# Shaping a minibinder to a surface of YqgF

The binder covers a patch where a helix lies beside a β-strand on its target, the pre-16S rRNA-processing nuclease YqgF from Thermoplasmata. The helix displays aromatic rings and a methionine, while the strand and nearby loops offer backbone groups for hydrogen bonding.

Target sequence: MSGVKVIGIYTKDFSLYHDLMDAMKVKGLDFIVLSNPDRVPSKVGVVITSSLEKKIVSCKNVVSADNFRRVTDAVDKALQILRGKEHYMEIVIGIDPGEYPGVALLGDGKVVQTWCLSSVDETVGLVERLLRDYNAEVKVVRIGHGSRVYRDRIIKGLSSLKSFIEIVDETKTSPQTGFSREERNKKAAVKIGATPGRRFVGIGGGKKPTKGEIRDVQRKSRILSKGRITISEEVARKVLEGKISLKEAVEEK

Starting minibinder, 84 residues: MKKYIYEKKIEKAGATFTLKIDEKGNAIITVKEGKKTKTYNFNKLTVKQLKQLVYAYLFNTLGFSVKEVEKFLKGLGEAYKKLQ

The predicted pose of the binder on its target:
């Protein structure tokens, strides 16, 4: 099972419950509302409460919402605490493009969280937040080949980021039946995230890879192989040019 | 015009708690304590999250027993099934 921790909420202040739940919804976050502050489930990694209630909450990590000018800042602090405990060698963000994009976060090959979104802008915003907030040595964005218009808009929205974007051939993913659209889109995003793709080279295409880009790919190859190999400069150029995937480059045979 | 698929009210010691679920599945909660009345809209909570919230507040803040809270929440899951 994944080691994913969640935010717990405990308070007697109903207005605070409302504001916290609204902030959680806006940020697409899972959470648990606690009925007993003395018996906090082990999957709760941080509890948000008030200063008056802090001392009765039996959790190692407690955030007092009233120490912040905005409730959303308290949620951000709780996320920082949770994500500081999650250390990954690699995170992959899988994206199933379309009118209702699916997004999946994979950490070290395991699903951390999935989303179904309603717009390109929401998707770009979520990806930016995940890339910023998660602690990983290697960060990759994988986007399904289909839904060209939506796919291209997402890539354009991410173009200001120094993210490693791969395009995944969706013919290698199996269709899902018997599920809601939301579940199908989330599952598709997971499969895309788990499937090696080729580097997208559309933006800045035709330029030679810089020495810094080559060194960065070589560093990633060492991390992904757990120190077994570092790919050659020639192979790193092929990866940067989209001719082979980084995963293919680090595999023997 | 709003229609509600679920509506329950419970009172204790001058406090009133009303839970309404609209046709879109949003929870509208009104809390009255003395002369102060406030209404909150909780969009897109799961049934589980809503039950957790109601349970926590009624039990911890308003002091209802477990049995009273369970009675108040009876039928909530069934109401949500009607939205499908």
């Amino acid at each position: 099972m994944s080691g994913v921790k969640v935010i717990g909420i405990y308070t007697k202040d109903f207005s605070l419950y409302h504001d916290l739940m609204d902030a959680m919804k806006v940020k697409g976050l899972d959470f648990i509302v606690l009925s007993n502050p003395d018996r906090v489930p082990s999957k709760v990694g941080v509890v948000i409460t008030s200063s008056l209630e802090k001392k009765i909450v039996s959790c190692k990590n407690v955030v007092s919402a009233d120490n912040f000018r905005r409730v959303t800042d308290a949620v951000d602090k709780a996320l920082q605490i949770l994500r500081g405990k999650e250390h990954y060698m690699e995170i992959v963000i899988g994206i199933d493009p379309g009118e209702y994009p699916g997004v999946a976060l994979l950490g070290d090959g395991k699903v951390v969280q999935t989303w179904c979104l309603s717009s390109v802008d929401e998707t770009v915003g979520l990806v930016e937040r995940l890339l910023r907030d998660y602690n990983a040595e290697v960060k990759v964005v994988r986007i399904g080949h289909g839904s060209r218009v939506y796919r291209d808009r997402i890539i354009k929205g991410l173009s200001s980021l120094k993210s490693f974007i791969e395009i995944v051939d969706e013919t290698k993913t199996s269709p899902q039946t018997g599920f809601s659209r939301e579940e199908r889109n989330k599952k598709a995003a997971v499969k895309i995230g788990a499937t090696p793709g080729r580097r997208f080279v559309g933006i800045g295409g035709g330029k030679k890879p810089t020495k810094g880009e080559i060194r960065d790919v070589q560093r990633k190859s060492r991390i992904l192989s757990k120190g077994r190999i570092t790919i050659s400069e020639e192979v790193a150029r092929k990866v940067l040019e989209g001719k082979i995937s980084l995963k293919e480059a680090v595999e023997e045979k | 015009m709003k229609k509600y698929i679920y509506e329950k009210k419970i009172e204790k010691a001058g406090a009133t708690f009303t839970l309404k679920i609209d046709e879109k599945g949003n929870a509208i909660i009104t809390v009255k304590e003395g002369k102060k009345t406030k209404t909150y809209n909780f969009n897109k909570l799961t049934v589980k999250q809503l039950k957790q919230l109601v349970y926590a507040y009624l039990f911890n803040t308003l002091g209802f027993s477990v049995k009273e809270v369970e009675k108040f929440l009876k039928g909530l899951g069934e109401a949500y099934k009607k939205l499908q």

The binder's sheet meets target Phe14 through Phe17, Ile29, Val31, Tyr40 and Phe42. Its first helix adds Leu53 and Tyr57 to this cluster, while Gln52, Asn60 and Thr61 hydrogen bond to the target's backbone.

All structures and effects described here come from computational prediction, not from measurement. Each variant is built on, and compared with, the best design so far, called the incumbent. Residues belong to the binder unless marked as the target's.

## Alanine 56 to proline, tyrosine 57 to arginine

If the binder takes on these two mutations, its engagement with the target will likely be severely impaired. In the incumbent's first helix, Ala56 grazes target Tyr17 and Val33, and Tyr57 rests against target Phe14. The variant has no reliable placement. Proline may strain the helix, or arginine may suit the aromatic patch poorly.

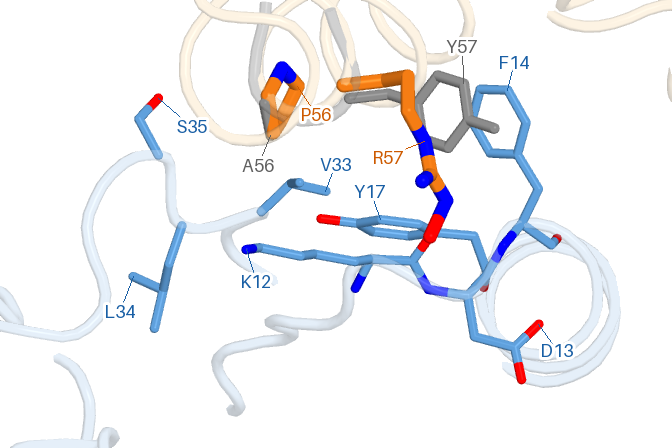
Alanine 56 to proline and tyrosine 57 to arginine near target Phe14, Tyr17 and Val33, with old side chains gray, new ones orange and target residues blue. Throughout, dashed lines are the polar contacts of just the one model drawn; the description keeps to bonds found in a majority of the models.

## Asparagine 41 to phenylalanine, alanine 56 to valine, tyrosine 57 to arginine

Against the target, this trio makes for a far worse predicted binder. Asn41, on the fourth strand, originally bonds through its backbone to target His18, but the variant finds no convincing arrangement. Arginine 57 recurs, casting suspicion on a charge beside target Phe14 without isolating it.

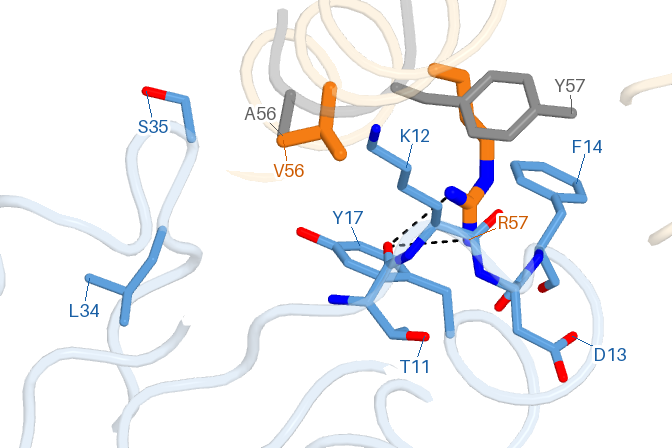
Alanine 56 to valine and tyrosine 57 to arginine near target Phe14, Tyr17 and Leu34.

## Alanine 56 to proline

For the alanine 56 to proline variant, the predicted strength of binding persists at about the same level. Proline settles against target Val33, and the binder shifts. Gains, including a salt bridge from Glu33 to target Lys12, appear to offset losses, including Phe42's contact with target Met21. The incumbent stays, and the first variant's collapse now points to arginine 57, alone or together with proline.

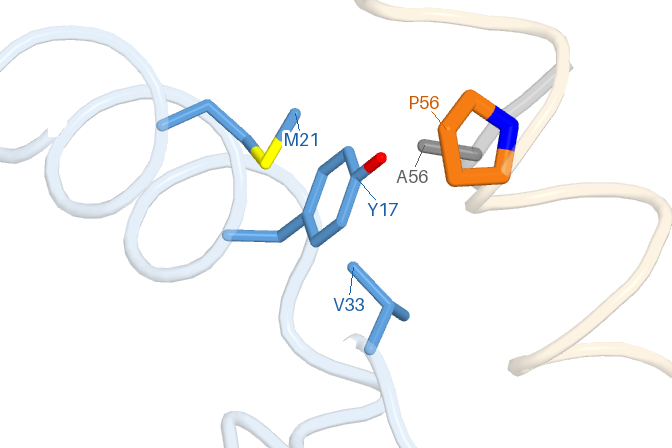
Alanine 56 to proline near target Tyr17, Met21 and Val33, with the old binder superimposed on the new pose.

## Isoleucine 29 to glutamate, alanine 56 to methionine, tyrosine 57 to phenylalanine

With these three mutations, engagement will likely be greatly impaired. Ile29, on the third strand, normally touches target Phe14, and no dependable complex emerges for the variant. Burying a carboxylate against that ring is probably costly, although both helix mutations may also contribute.

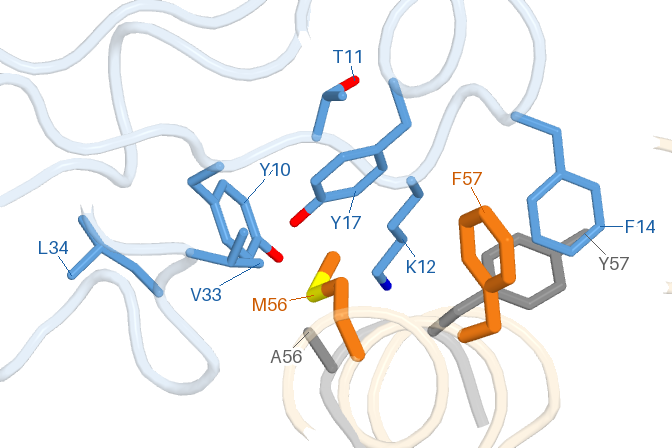
Alanine 56 to methionine and tyrosine 57 to phenylalanine near target Phe14, Tyr17 and Val33.

## Tyrosine 40 to phenylalanine, tyrosine 55 to phenylalanine

Changing both tyrosines to phenylalanine makes for a better predicted binder. Residue 40, on the fourth strand, still lies against target Phe14, Ser15 and His18, and helical residue 55 still meets target Ser35. Each ring loses only a hydroxyl, which may lower the cost of shedding water at one site or both. The pair is carried forward in the new incumbent.

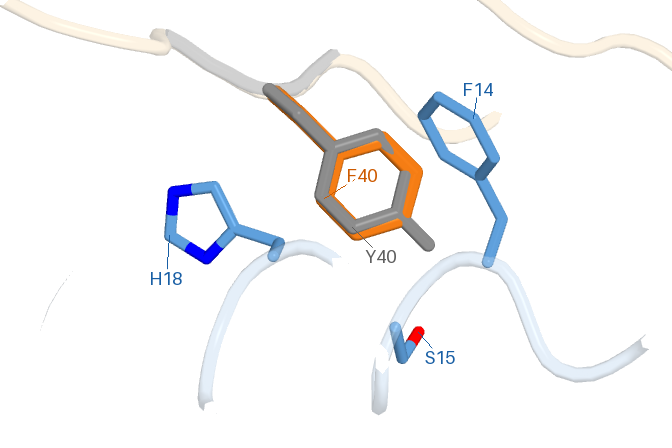
Tyrosine 40 to phenylalanine beside target Phe14, Ser15 and His18.

## Glutamine 52 to aspartate, leucine 53 to lysine, serine 65 to alanine

For this variant, the computed strength of binding shrinks sharply. In the incumbent, Gln52 bonds to the backbone of target Val33, Leu53 nestles among target Phe14, Tyr17 and Met21, and loop residue Ser65 makes no lasting contact. The variant cannot be placed with confidence. Lysine plausibly brings charge into a nonpolar site, and aspartate may be too short to replace glutamine.

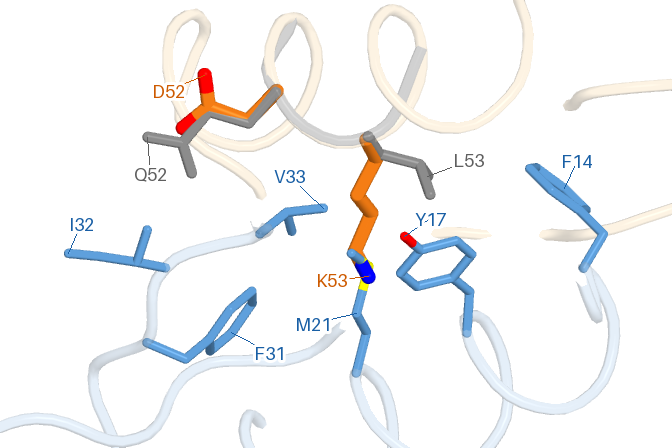
Leucine 53 to lysine and glutamine 52 to aspartate, overlaid on the earlier pose near target Phe14, Tyr17, Met21 and Val33.

## Asparagine 60 to phenylalanine, threonine 61 to serine

If the binder adopts this pair, its engagement will likely be badly impaired. Asn60 touches target Tyr10 and bonds to the backbone of target Ser35, while Thr61 leans on target Lys12. The variant has no settled position, perhaps because phenylalanine cannot supply the amide's hydrogen bond and serine offers less packing surface.

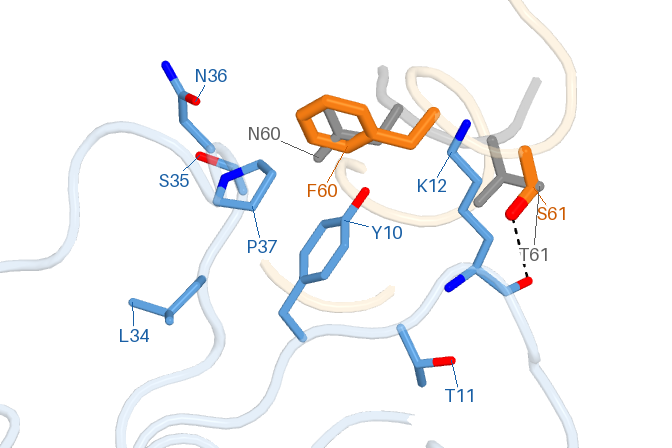
Asparagine 60 to phenylalanine and threonine 61 to serine near target Tyr10, Lys12 and Ser35.

## Alanine 56 to methionine, tyrosine 57 to phenylalanine

Against the target, these two mutations make for a much worse modelled binder. No credible complex forms, even without the earlier glutamate 29. Methionine may crowd the space by target Tyr17 and Val33, or the Tyr57 hydroxyl may matter.

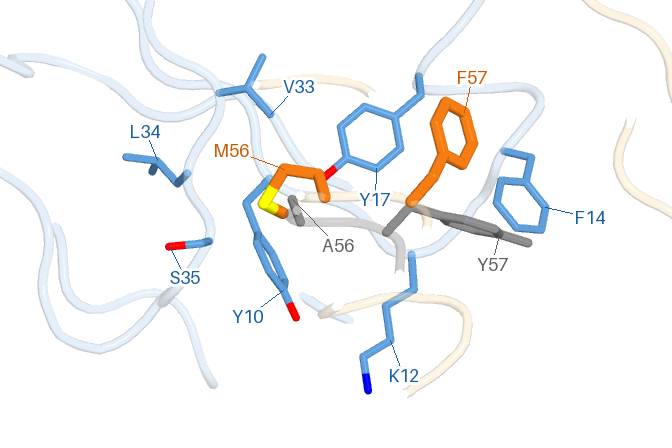
Alanine 56 to methionine and tyrosine 57 to phenylalanine beside target Phe14, Tyr17 and Val33.

## Asparagine 41 to tyrosine, leucine 53 to isoleucine

For this double variant, the expected strength of binding falls steeply. Its placement is too uncertain to trace Asn41's former bond to target His18 or Leu53's former packing. Isoleucine is just as nonpolar as leucine but branches nearer the backbone, so shape may matter at position 53, though tyrosine 41 could also be responsible.

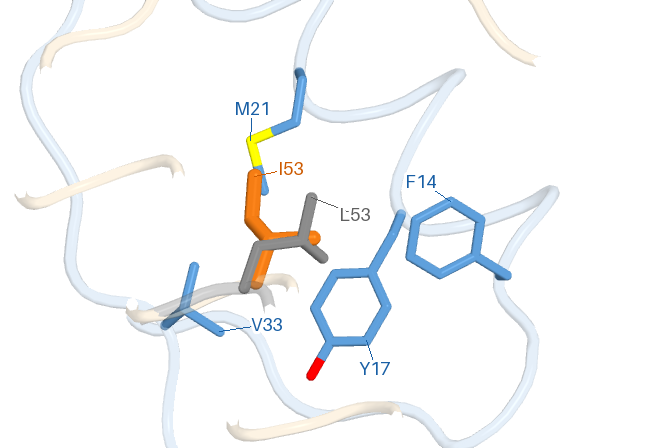
Leucine 53 to isoleucine among target Phe14, Tyr17, Met21 and Val33.

## Asparagine 43 to tyrosine, lysine 44 to glutamate, alanine 56 to valine

If the binder takes on all three, engagement will likely suffer greatly. Loop residues Asn43 and Lys44 only brush target Lys25 in the incumbent, and such light contacts do little to explain why the variant lacks a reliable pose. Valine 56, shared with an earlier poor variant, may fit awkwardly between the binder's helix and the target's strand.

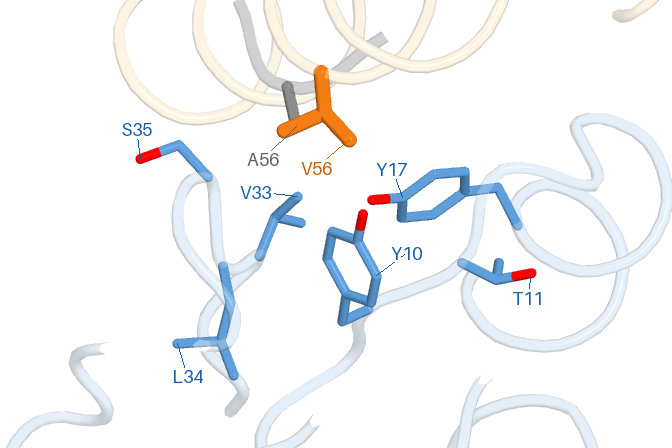
Alanine 56 to valine near target Tyr17, Val33, Leu34 and Ser35.

## Phenylalanine 72 to methionine

Phenylalanine 72 to methionine makes for a better binder in the prediction. This position, in the second helix, has no persistent target contact before or after, so the contacts offer no explanation. A flexible methionine might ease packing within the binder. The mutation joins the incumbent.

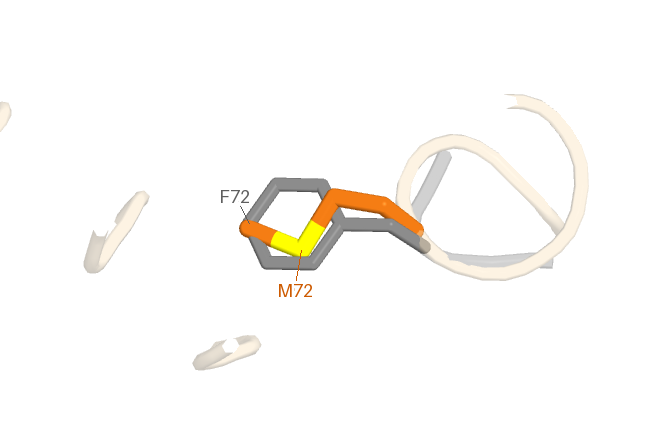
Phenylalanine 72 to methionine, with no target residue near enough to draw.

## Isoleucine 29 to valine, valine 31 to leucine

For this variant, the predicted strength of binding grows. Both third-strand positions keep their contact with target Phe14. One side chain loses a carbon and the other gains one, which may mould the sheet more closely to the ring. Both mutations are retained.

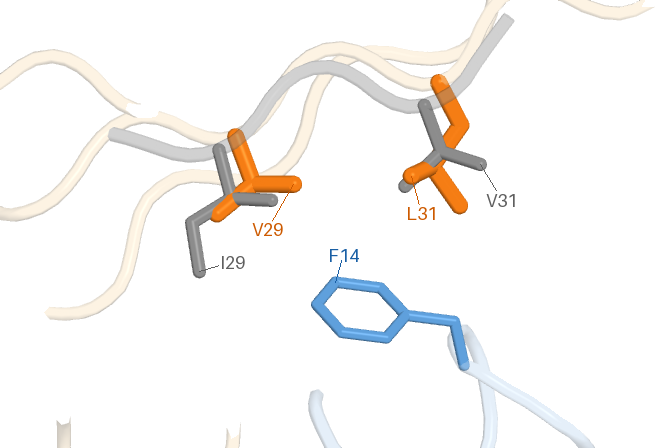
Isoleucine 29 to valine and valine 31 to leucine against target Phe14.

## Alanine 15 to arginine, threonine 61 to glycine, leucine 76 to isoleucine

Should the binder acquire these mutations, its engagement will likely be much impaired. Positions 15 and 76, in the second strand and third helix, make no sustained target contact in either form. Thr61 both rests on target Lys12 and bonds to its backbone, whereas glycine scarcely reaches it. Gln52 also loses its bond to target Val33, suggesting that the first helix sits less securely.

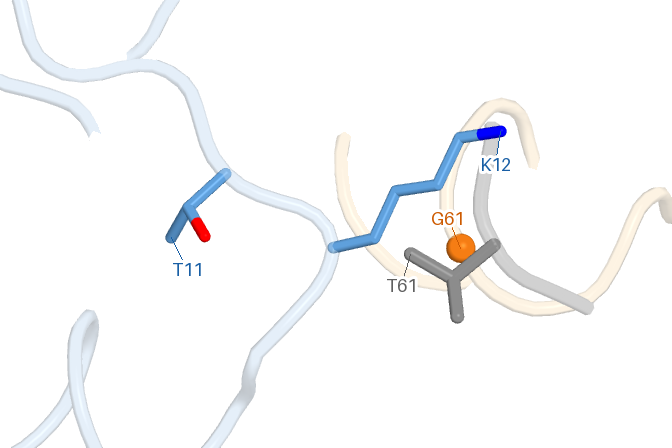
Threonine 61 to glycine beside target Thr11 and Lys12.

## Phenylalanine 40 to tyrosine, leucine 53 to isoleucine

Against the target, this pair makes for a far worse computed binder. Residue 40 still meets target Phe14, Ser15 and His18, and residue 53 still meets target Phe14, Tyr17 and Met21, so the contacts leave the drop unexplained. Isoleucine 53 has now accompanied two large losses, but restoring the hydroxyl at 40 may also cost something.

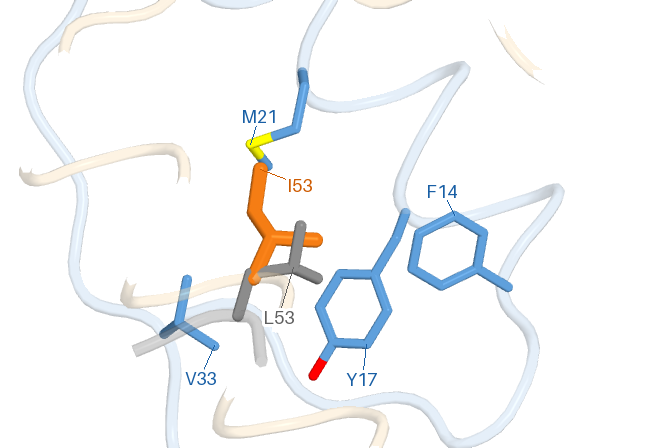
Leucine 53 to isoleucine facing target Phe14, Tyr17, Met21 and Val33.

## Lysine 8 to serine, leucine 53 to phenylalanine, phenylalanine 59 to threonine

For this triple variant, the modelled strength of binding grows. Phe53 keeps leucine's three partners and also reaches target Val33. Position 8, on the first strand, has no stable target contact, and residue 59 gives up a glancing one with target Ser35.

Elsewhere, Lys38 now meets target Phe14 and bonds to target Ser15, and Tyr57 reaches target Tyr17, while Phe17 and Phe55 lose their packing against the target. Fuller occupation of the nonpolar site by Phe53 is a plausible cause, though it is not tested alone. All three mutations are carried forward.

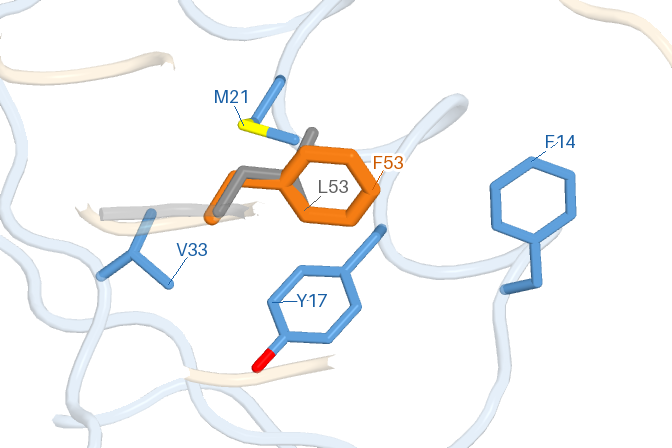
Leucine 53 to phenylalanine among target Phe14, Tyr17, Met21 and Val33.

## Phenylalanine 42 to histidine, glutamine 49 to tyrosine

If the binder takes on this pair, engagement will likely be heavily impaired. In the incumbent, Phe42 on the fourth strand spans target Phe14, His18 and Met21, and Gln49 in the first helix lies against target Phe31. The variant yields no trustworthy complex. Histidine may be too polar for its surroundings, or tyrosine too bulky.

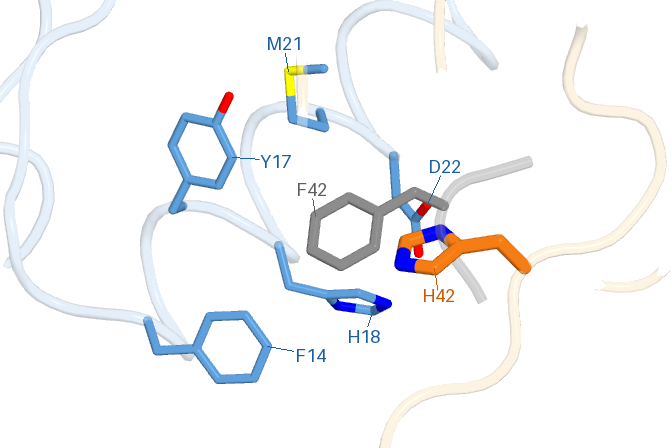
Phenylalanine 42 to histidine near target Phe14, His18 and Met21.

## Asparagine 60 to valine

Asparagine 60 to valine makes for a far worse predicted binder. Asn60 touches target Tyr10 and bonds to the backbone of target Ser35, and replacing it alone leaves the binder without a clear placement. Valine, like phenylalanine before it, has no polar side-chain group, which supports the inference that this hydrogen bond helps anchor the helix.

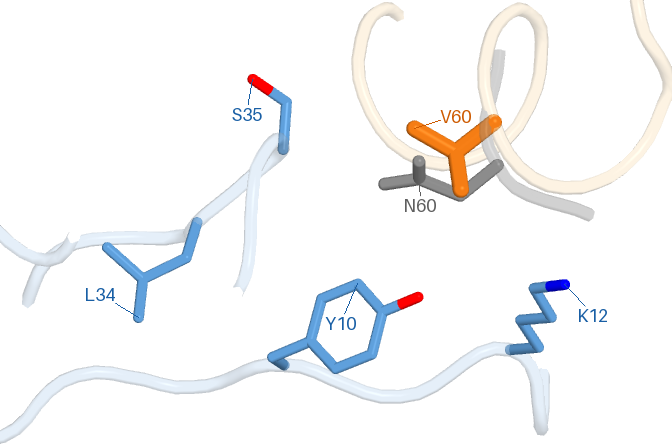
Asparagine 60 to valine near target Tyr10 and Ser35.

## What the predictions favor

The best design overall is the incumbent that introduces Ser8, Phe53 and Thr59, and it inherits Val29, Leu31, Phe40, Phe55 and Met72. It is predicted to bind far better than the starting design, with a confidently modelled interface.

Final sequence: MKKYIYESKIEKAGATFTLKIDEKGNAIVTLKEGKKTKTFNFNKLTVKQLKQFVFAYLTNTLGFSVKEVEKMLKGLGEAYKKLQ

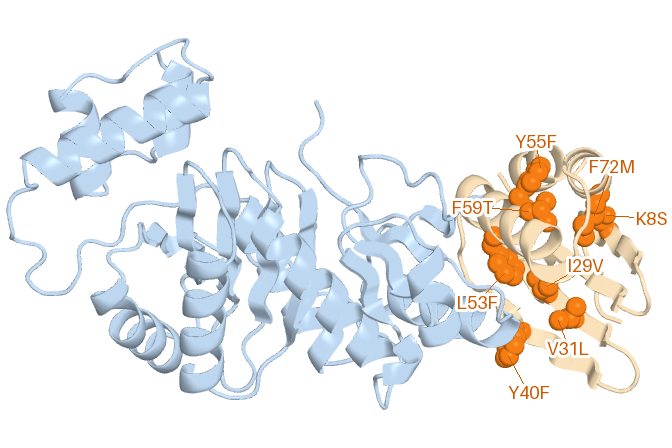
The final complex, with the target pale blue, the binder pale orange and side chains that differ from the start as orange spheres.

The predictions favor a nonpolar cradle around target Phe14 that extends toward target Tyr17, His18 and Met21. It is built from aliphatic side chains at binder positions 29 and 31, phenylalanines at 40, 42 and 53, and tyrosine at 57. They also favor polar anchors along the first helix, where Gln52, Asn60 and Thr61 bond to the backbones of target Val33, Ser35 and Lys12, respectively. Asparagine 60 has the most direct support, since most other preferences rest on combined mutations. Position 56 suits a compact alanine or proline, and methionine at 72 helps without steadily touching the target.

The predictions argue against charges at 29, 53 or 57, histidine at 42, isoleucine at 53, valine or methionine at 56, nonpolar replacements at 60 and smaller residues at 61. The favored binder fits closely around the target's exposed rings while keeping its hydrogen bonds to the neighboring backbone.